# Design review: a minibinder for an arrestin-like domain

The target is an arrestin-like N-terminal domain-containing protein from Planctomycetia, possibly represented here by a single domain.

Target sequence: MRGEPEVRVEVTGDRFHPGDEVRGAFVLPGGPPADADSVEVSVLWHTSGKGTEDLGVIHFEDWTAAAGTLPELPNPGTFAVRLPNTPWSYDGTLVKVHWVARVRLRFGASGEVVAEAPFVLAPREPT

The site combines the target's strand residues Trp45, Thr47, Asp54, Val95 and Val97 with loops spanning Lys50 to Thr52 and Asn85 to Leu94. The binder has 64 residues and faces the site with helices 3 and 4.

Starting binder: MNPRLAALTAETLSKMSYDELKGARRWLIDFLQVTNDPDESKATFDALEIVAFLQMIKEKEMRQ

The two are predicted to dock like this:
């Protein structure tokens, strides 16, 4: 039985370095609901802690009802993106930088489901 | 080391107004996205922690 729509996302691995390719997959186990508006897949970093949240998106795909592309949504679907040099993941006292793969489903007037898979971008150790 | 980053020390930041700290934070976030130097990234994060701390102090003063 399907009540609330469900989204899941995974990333292969959890720790990466500049220039590495991050790969992942997503699934909507019951499929998108009949009133789905959009599914978005992204890889991004964002800050948390003191101050306004900053965010940088390095990979983005969507399927929307408005563009007529929702029937083309792969389920399950996959993604791959090459990571930039910076910013690195950071776990500070007052400031943090997080990297995630994210899938967002929007449906109905105001329905939304978000799933995230966190990972770390860190520099390679020098010799 | 970028000279502007090197000038953002605890001493110089502590003399900034709240608005100047907001500008410093924005510059540091922008710089973090373009630096390729691990020492610069670390210094940028260190400066961001100092800015966050100073902003918190000034916000408490504004509430009183």
């Amino acid at each position: 039985m399907r009540g609330e729509p469900e989204v899941r996302v995974e990333v292969t691995g959890d720790r990466f370095h500049p220039g590495d390719e991050v790969r992942g997959a997503f699934v909507l186990p019951g499929g998108p609901p009949a009133d789905a508006d959009s599914v978005e897949v992204s890889v991004l970093w964002h800050t948390s802690g003191k101050g306004t949240e900053d965010l940088g998106v390095i990979h983005f795909e969507d399927w929307t009802a408005a563009a007529g592309t929702l029937p083309e949504l792969p389920n399950p679907g996959t993604f791959a993106v090459r990571l930039p040099n910076t910013p690195w993941s950071y776990d500070g006292t007052l400031v943090k930088v997080h990297w995630v793969a994210r899938v967002r489903l929007r449906f109905g007037a105001s329905g939304e489901v978000v799933a995230e898979a966190p990972f770390v971008l860190a520099p390679r150790e020098p010799t | 080391m970028n000279p502007r980053l090197a000038a953002l020390t605890a001493e110089t930041l502590s003399k900034m107004s709240y608005d100047e700290l907001k500008g410093a934070r924005r510059w540091l976030i922008d710089f973090l996205q373009v630096t390729n130097d691990p020492d610069e990234s670390k210094a940028t994060f260190d400066a961001l922690e100092i800015v966050a701390f100073l902003q918190m102090i000034k916000e408490k003063e504004m509430r009183q």

All structures and binding effects here are computed, not measured. Each mutant is built on and compared with the reference, the best design so far.

## 1. Ile29 and Pro38

The mutations are asparagine in place of Ile29, which lies against the target's Asp54, and isoleucine in place of Pro38, a loop residue on the target's Trp88. With both, predicted engagement is severely impaired. No reliable pose emerges, and either change could be responsible. The starting design remains the reference.

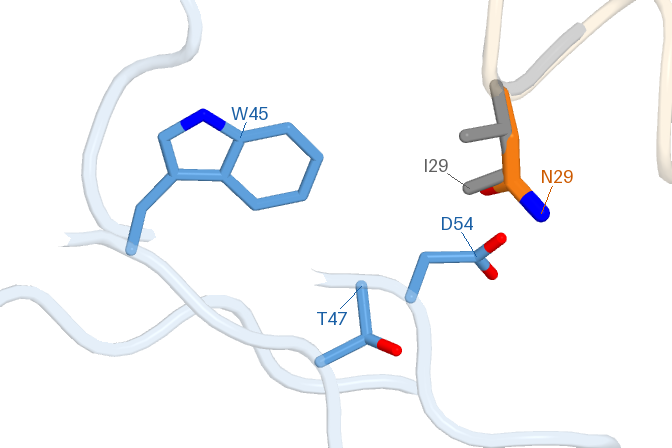
Asn29 overlaid on the reference pose near target Trp45, Thr47 and Asp54, with the old side chain gray, the new orange and the target blue. Dashes in these pictures mark polar contacts in a single prediction; the discussion ignores those that don't recur across predictions.

## 2. Thr35

This mutant has isoleucine in place of Thr35, a loop residue sharing a backbone hydrogen bond with the target's Thr86. Predicted binding stays about as it is. The bond persists, presumably because it does not need the threonine side chain. The mutation is not kept.

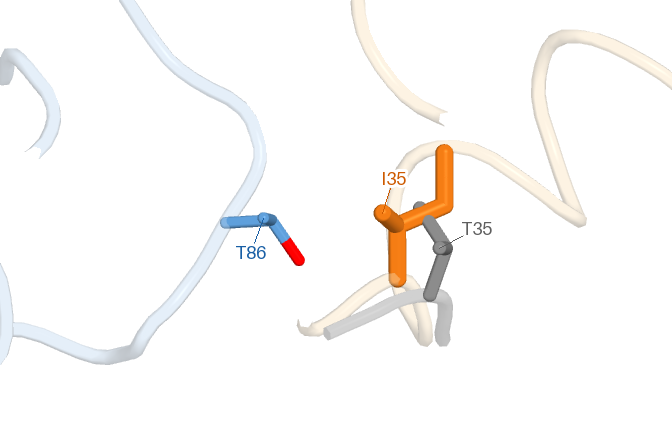
Isoleucine in place of Thr35, beside target Thr86.

## 3. Leu32 and Glu49

Tyrosine goes in place of Leu32, which rests on the target's Pro87 and shares a backbone hydrogen bond with Thr86. Valine goes in place of Glu49, which nestles against the target's Tyr90 and Gly92 to Leu94 and hydrogen-bonds to the backbone from Thr93 to Val95.

In the prediction, the pair seems to hurt binding badly, leaving no dependable pose, and is dropped. Valine cannot accept glutamate's hydrogen bonds, though tyrosine's bulk may also matter.

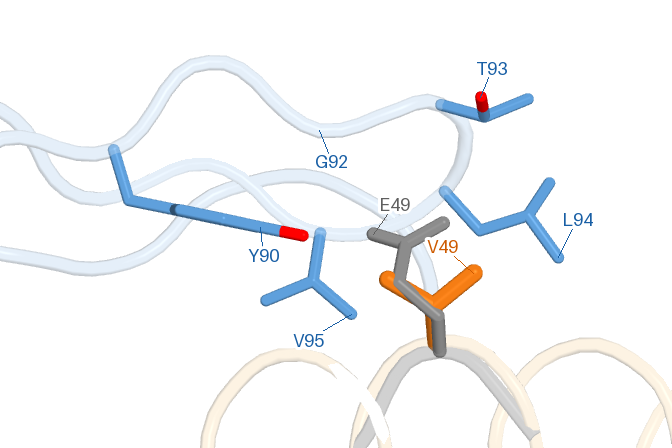
Val49 overlaid on the reference pose, with target Tyr90 and Gly92 to Val95.

## 4. Ile29

Asparagine in place of Ile29, the helix 3 residue against the target's Asp54, now comes alone. It probably leaves the binder holding far less tightly, as the model finds no convincing pose. This mutation could by itself explain mutant 1. Isoleucine stays; its nonpolar bulk may supply packing and helix stability that asparagine lacks.

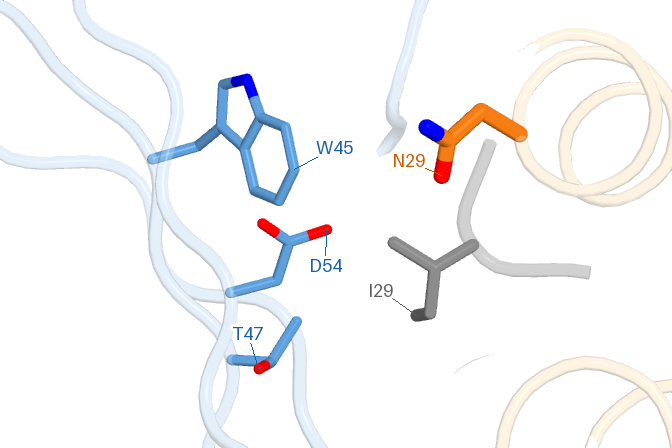
Asparagine in place of Ile29, near target Trp45, Thr47 and Asp54.

## 5. Phe53 and Met56

Helix 4 takes tyrosine in place of Phe53, which grazes the target's Leu94, and glutamate in place of Met56, which grazes the target's Lys50. The mutant wins on predicted affinity and becomes the reference.

Tyr53 remains peripheral, while Glu56 settles against Lys50. A second acid near that lysine, which already pairs with the binder's Glu59, is a plausible benefit, but neither mutation is tested alone.

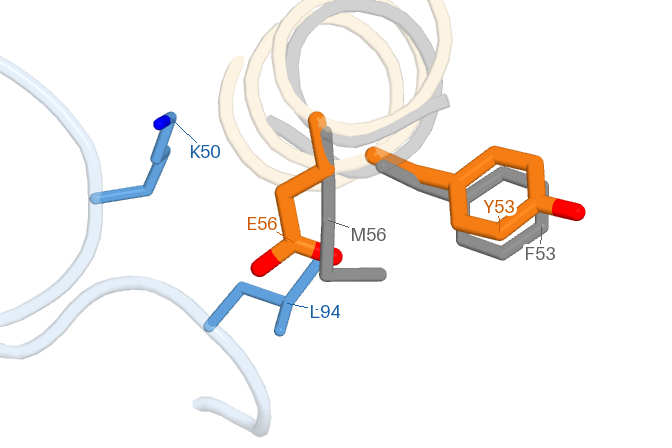
Tyr53 and Glu56 in the binder, with target Leu94 and Lys50.

## 6. Arg25 and Glu49

Leucine goes in place of Arg25, which forms a salt bridge with the target's Asp54 and a hydrogen bond to the Thr52 backbone. Alanine goes in place of Glu49, the residue bonded to the target's backbone from Thr93 to Val95.

If the binder takes on both, engagement is expected to suffer greatly. No trustworthy pose remains, and both are discarded. Neither replacement can make those polar bonds, though the two losses cannot be separated.

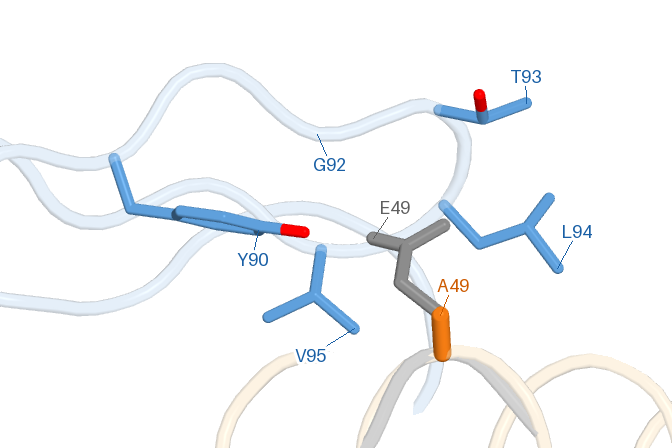
Ala49 overlaid on the reference pose, with target Tyr90 and Gly92 to Val95.

## 7. Phe45

Here helix 4 has isoleucine in place of Phe45, whose ring sits on the target's Tyr90 and Val97. This greatly weakens computed binding, and the model cannot place the binder with confidence. Hydrophobicity alone appears insufficient: a short, branched side chain probably cannot match the ring's reach and flat face. Phenylalanine stays.

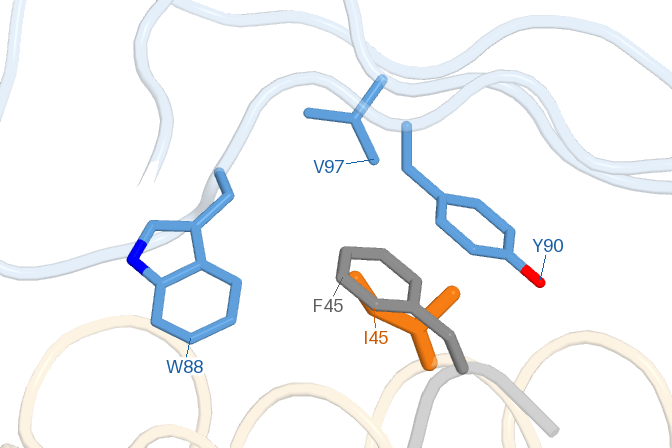
Isoleucine in place of Phe45, with target Trp88, Tyr90 and Val97.

## 8. Lys42

The mutation is proline in place of Lys42, which sits early in helix 4 without a lasting target contact. It seems to help predicted binding greatly, and the mutant becomes the reference.

Pro42 lies on the target's Trp88, which the binder's Phe45 now also reaches, while Pro38 eases away. Proline is often tolerated near the start of a helix, and its compact ring likely suits the flat face of tryptophan.

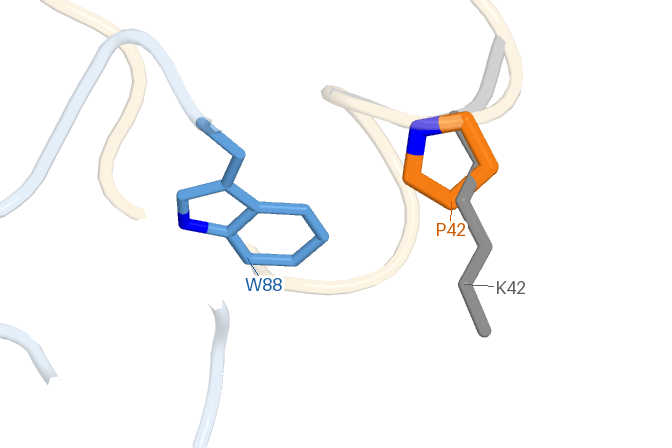
Proline in place of Lys42, beside target Trp88.

## 9. Leu32 and Glu49

This mutant has aspartate in place of Leu32, which covers the target's Pro87, and tyrosine in place of Glu49, which bonds to the target's backbone from Thr93 to Val95. The computed result is much looser binding, with no credible pose, so neither is kept. Aspartate may bring charge to a nonpolar contact, and tyrosine probably cannot mimic a carboxylate; either might suffice.

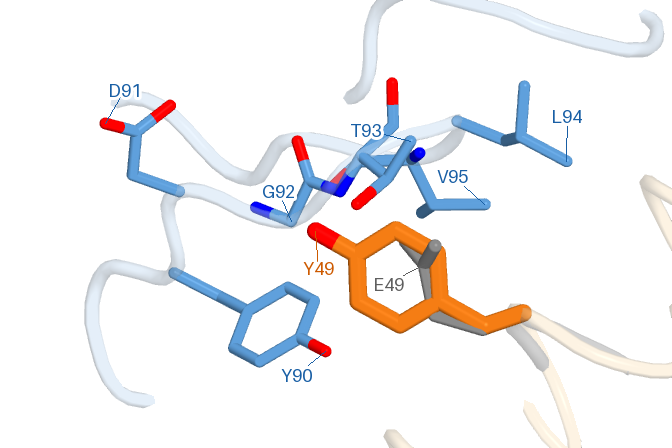
Tyr49 overlaid on the reference pose, with target Tyr90 to Val95.

## 10. Pro38 and Pro42

Leucine goes in place of Pro38, now only skimming the target's Trp88, and phenylalanine in place of Pro42, which lies on it. Against the reference, the mutant loses heavily on predicted affinity and is set aside.

Both new side chains touch Trp88, but the binder's Phe45 loses it, and Gln33 loses a backbone hydrogen bond with the target's Thr86. Extra bulk or lost rigidity may shift the binder.

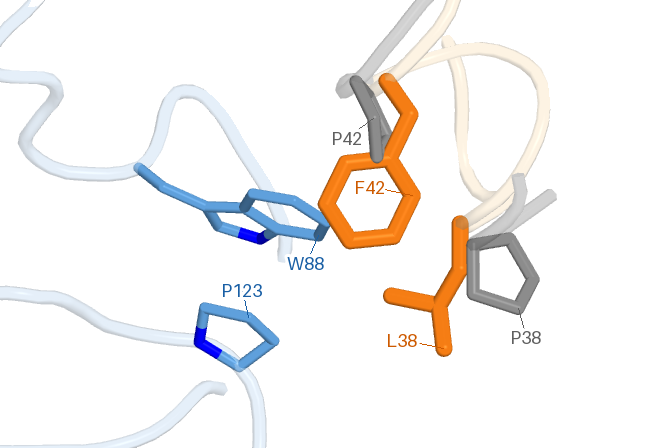
Leu38 and Phe42 in the binder, with target Trp88 and Pro123.

## 11. Phe45 and Tyr53

The mutations are leucine in place of Phe45, which spans the target's Trp88, Tyr90 and Val97, and histidine in place of Tyr53, at the edge of the target's Leu94. With these, modelled engagement is sharply impaired, and the reference stands.

Leu45 retains only Tyr90, His53 remains marginal, and the binder's Gln33 loses its bond with the target's Thr86. Given mutant 7, the missing ring at position 45 is the likelier cause.

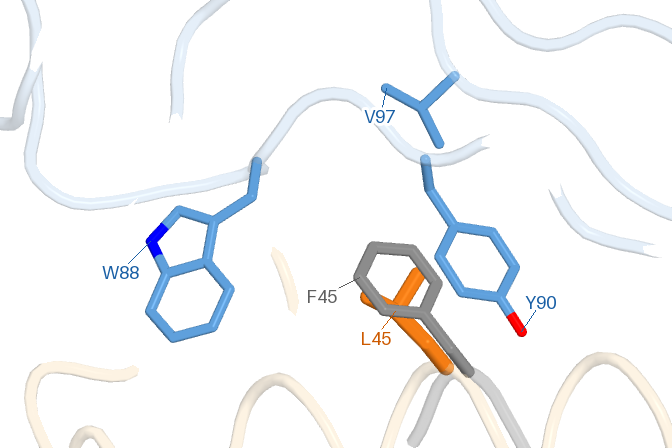
Leucine in place of Phe45, with target Trp88, Tyr90 and Val97.

## 12. Arg25 and Glu49

Glutamate goes in place of Arg25, which engages the target's Gly51, Thr52 and Asp54, and tryptophan in place of Glu49, which bonds to the target's backbone from Thr93 to Val95. The pair drastically weakens predicted binding, yields no reliable pose and is dropped. Glu25 would likely repel Asp54, and tryptophan cannot reproduce the carboxylate's bonds. Their separate effects are unknown.

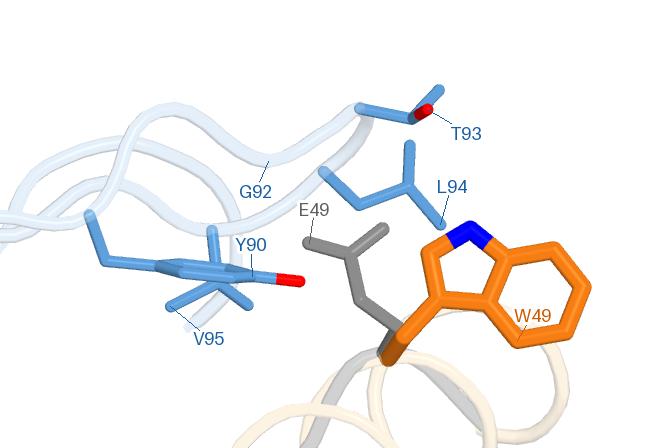
Trp49 overlaid on the reference pose, with target Tyr90 and Gly92 to Val95.

## 13. Gln33

Helix 3 takes glutamate in place of Gln33, which leans on the target's Trp45 and shares a backbone hydrogen bond with Thr86. This seems to hurt predicted binding, so glutamine stays.

Glu33 keeps Trp45 but loses the Thr86 bond, while the binder's Arg25 gains one to the target's Lys50 backbone. A neutral amide, which can donate hydrogen bonds, may suit this spot better than an acid.

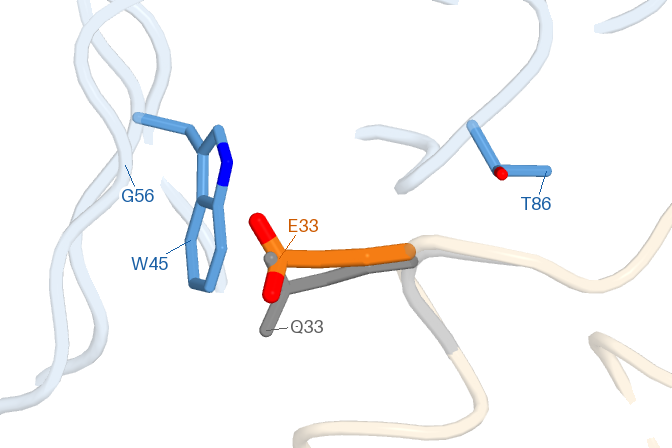
Glutamate in place of Gln33, with target Trp45, Gly56 and Thr86.

## 14. Thr12 and Thr44

Serine goes in place of Thr12 in helix 2, and isoleucine in place of Thr44 in helix 4; neither threonine steadily touches the target. The model suggests that the binder now holds more tightly, and this mutant becomes the reference.

Neither new residue makes steady contact, and the binder's Phe45 loses the target's Val97, so contacts do not explain the gain. An effect on the binder's own fold is possible.

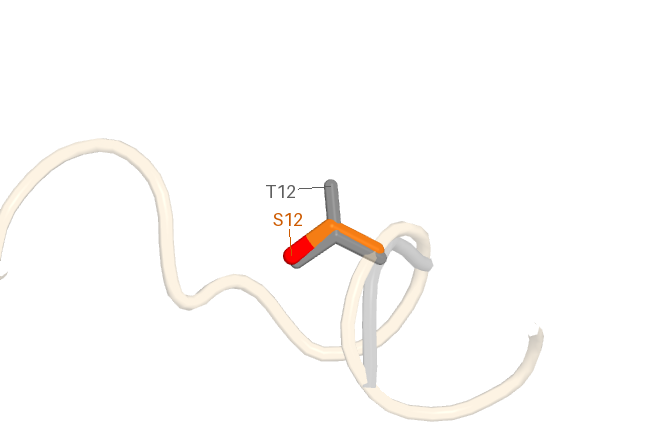
Serine in place of Thr12, with no target residue close enough to draw.

## 15. Ala52 and Gln55

This mutant has isoleucine in place of Ala52, which fits against the target's Lys50 and Leu94, and asparagine in place of Gln55, which brushes Lys50. It trails the reference in predicted affinity and is not kept.

Ile52 additionally reaches the target's Val95, while Asn55 makes no lasting contact. The binder's Phe45 trades the target's Trp88 for Val97, Glu49 loses Tyr90, and Gln33 loses its Thr86 bond. Bulk at position 52 may displace the helix, though Asn55 could contribute.

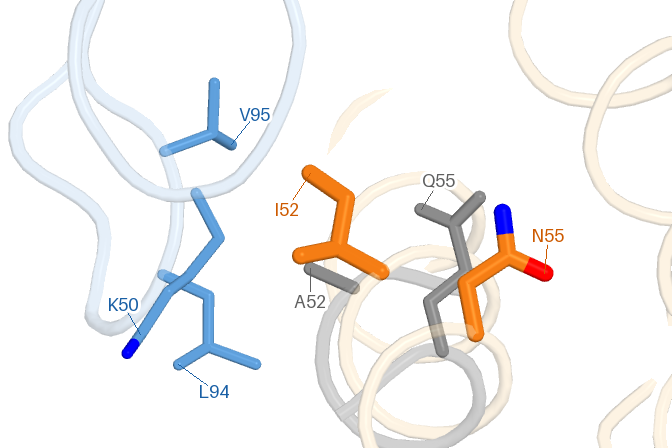
Ile52 and Asn55 in the binder, with target Lys50, Leu94 and Val95.

## 16. Leu48

The mutation is valine in place of Leu48, which lightly touches the target's Val95. If the binder takes it on, engagement is expected to be impaired, so leucine stays. Val48 actually sits more firmly on Val95, leaving the loss unexplained by contacts. Leucine may better support the binder's own helix and packing.

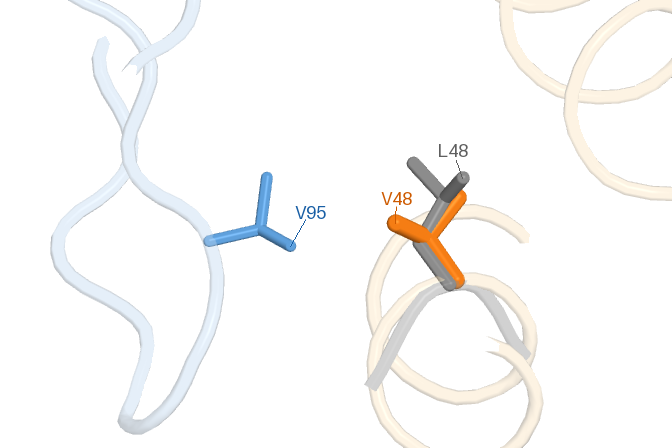
Valine in place of Leu48, beside target Val95.

## 17. Ala52

Helix 4 has lysine in place of Ala52, the small residue against the target's Lys50 and Leu94. Computed binding weakens severely, with no dependable pose, and alanine stays. As mutant 15 suggests, room is probably limited here, and lysine also brings positive charge beside Lys50.

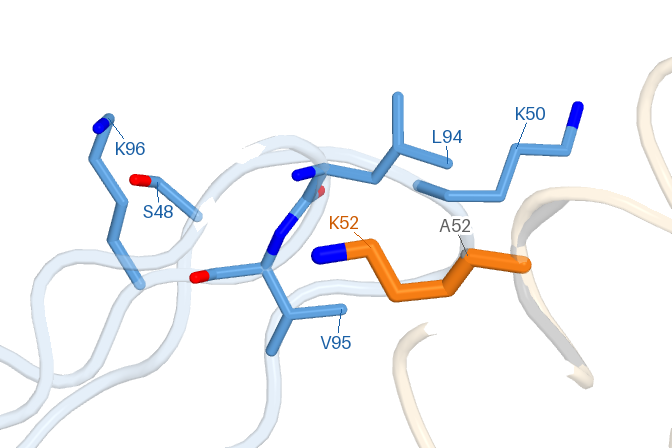
Lys52 overlaid on the reference pose, with target Ser48, Lys50 and Leu94 to Lys96.

## 18. Phe45 and Leu48

Tyrosine goes in place of Phe45, which rests on the target's Trp88 and Tyr90, and phenylalanine in place of Leu48, at the fringe of the target's Val95. The pair seems to hurt predicted binding badly and is dropped.

Tyr45 hydrogen-bonds to the target's Trp88 backbone and touches Tyr90 and Val97, while Phe48 meets Val95. The binder's Arg25 gains contacts with the target's Lys50 and Gly51, but Gln33 loses its Thr86 bond. The larger side chains may reseat the binder unfavorably, though neither is isolated.

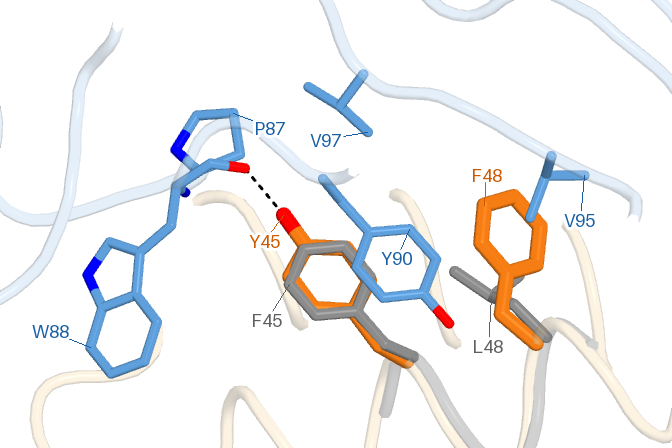
Tyr45 and Phe48 in the binder, with target Pro87, Trp88, Tyr90, Val95 and Val97.

## What the target wants

The best design is mutant 14, which carries Ser12, Pro42, Ile44, Tyr53 and Glu56. It is predicted to bind far better than the start, with a confidently modelled interface.

Final binder: MNPRLAALTAESLSKMSYDELKGARRWLIDFLQVTNDPDESPAIFDALEIVAYLQEIKEKEMRQ

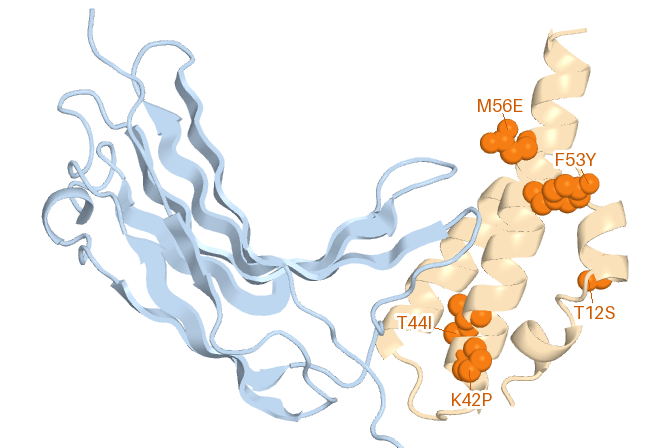
The final complex, with the target pale blue, the binder pale orange and side chains that differ from the start as orange spheres.

On helix 3, the predictions favor nonpolar Ile29 against the target's Asp54, with the binder's Arg25 and Arg26 forming salt bridges to that acid. They also favor Leu32 on the target's Pro87 and neutral Gln33 by its Trp45 and Thr86. The binder's position 35 accepts threonine or isoleucine.

On helix 4, they favor compact Pro42 on the target's Trp88, the clearest single gain, and the Phe45 ring across Trp88 and Tyr90. Leucine suits the binder's position 48 and small alanine its position 52, while Glu56 and Glu59 complement the target's Lys50. The binder's Glu49 appears to anchor the target's backbone from Thr93 to Val95, although it, Arg25 and Leu32 are only ever mutated in pairs.

The predictions disfavor asparagine at binder position 29, an acid at 33, aliphatic substitutes at 45 and bulk or positive charge at 52. Extra contacts alone are a poor guide, since several mutants gain them and still lose predicted affinity.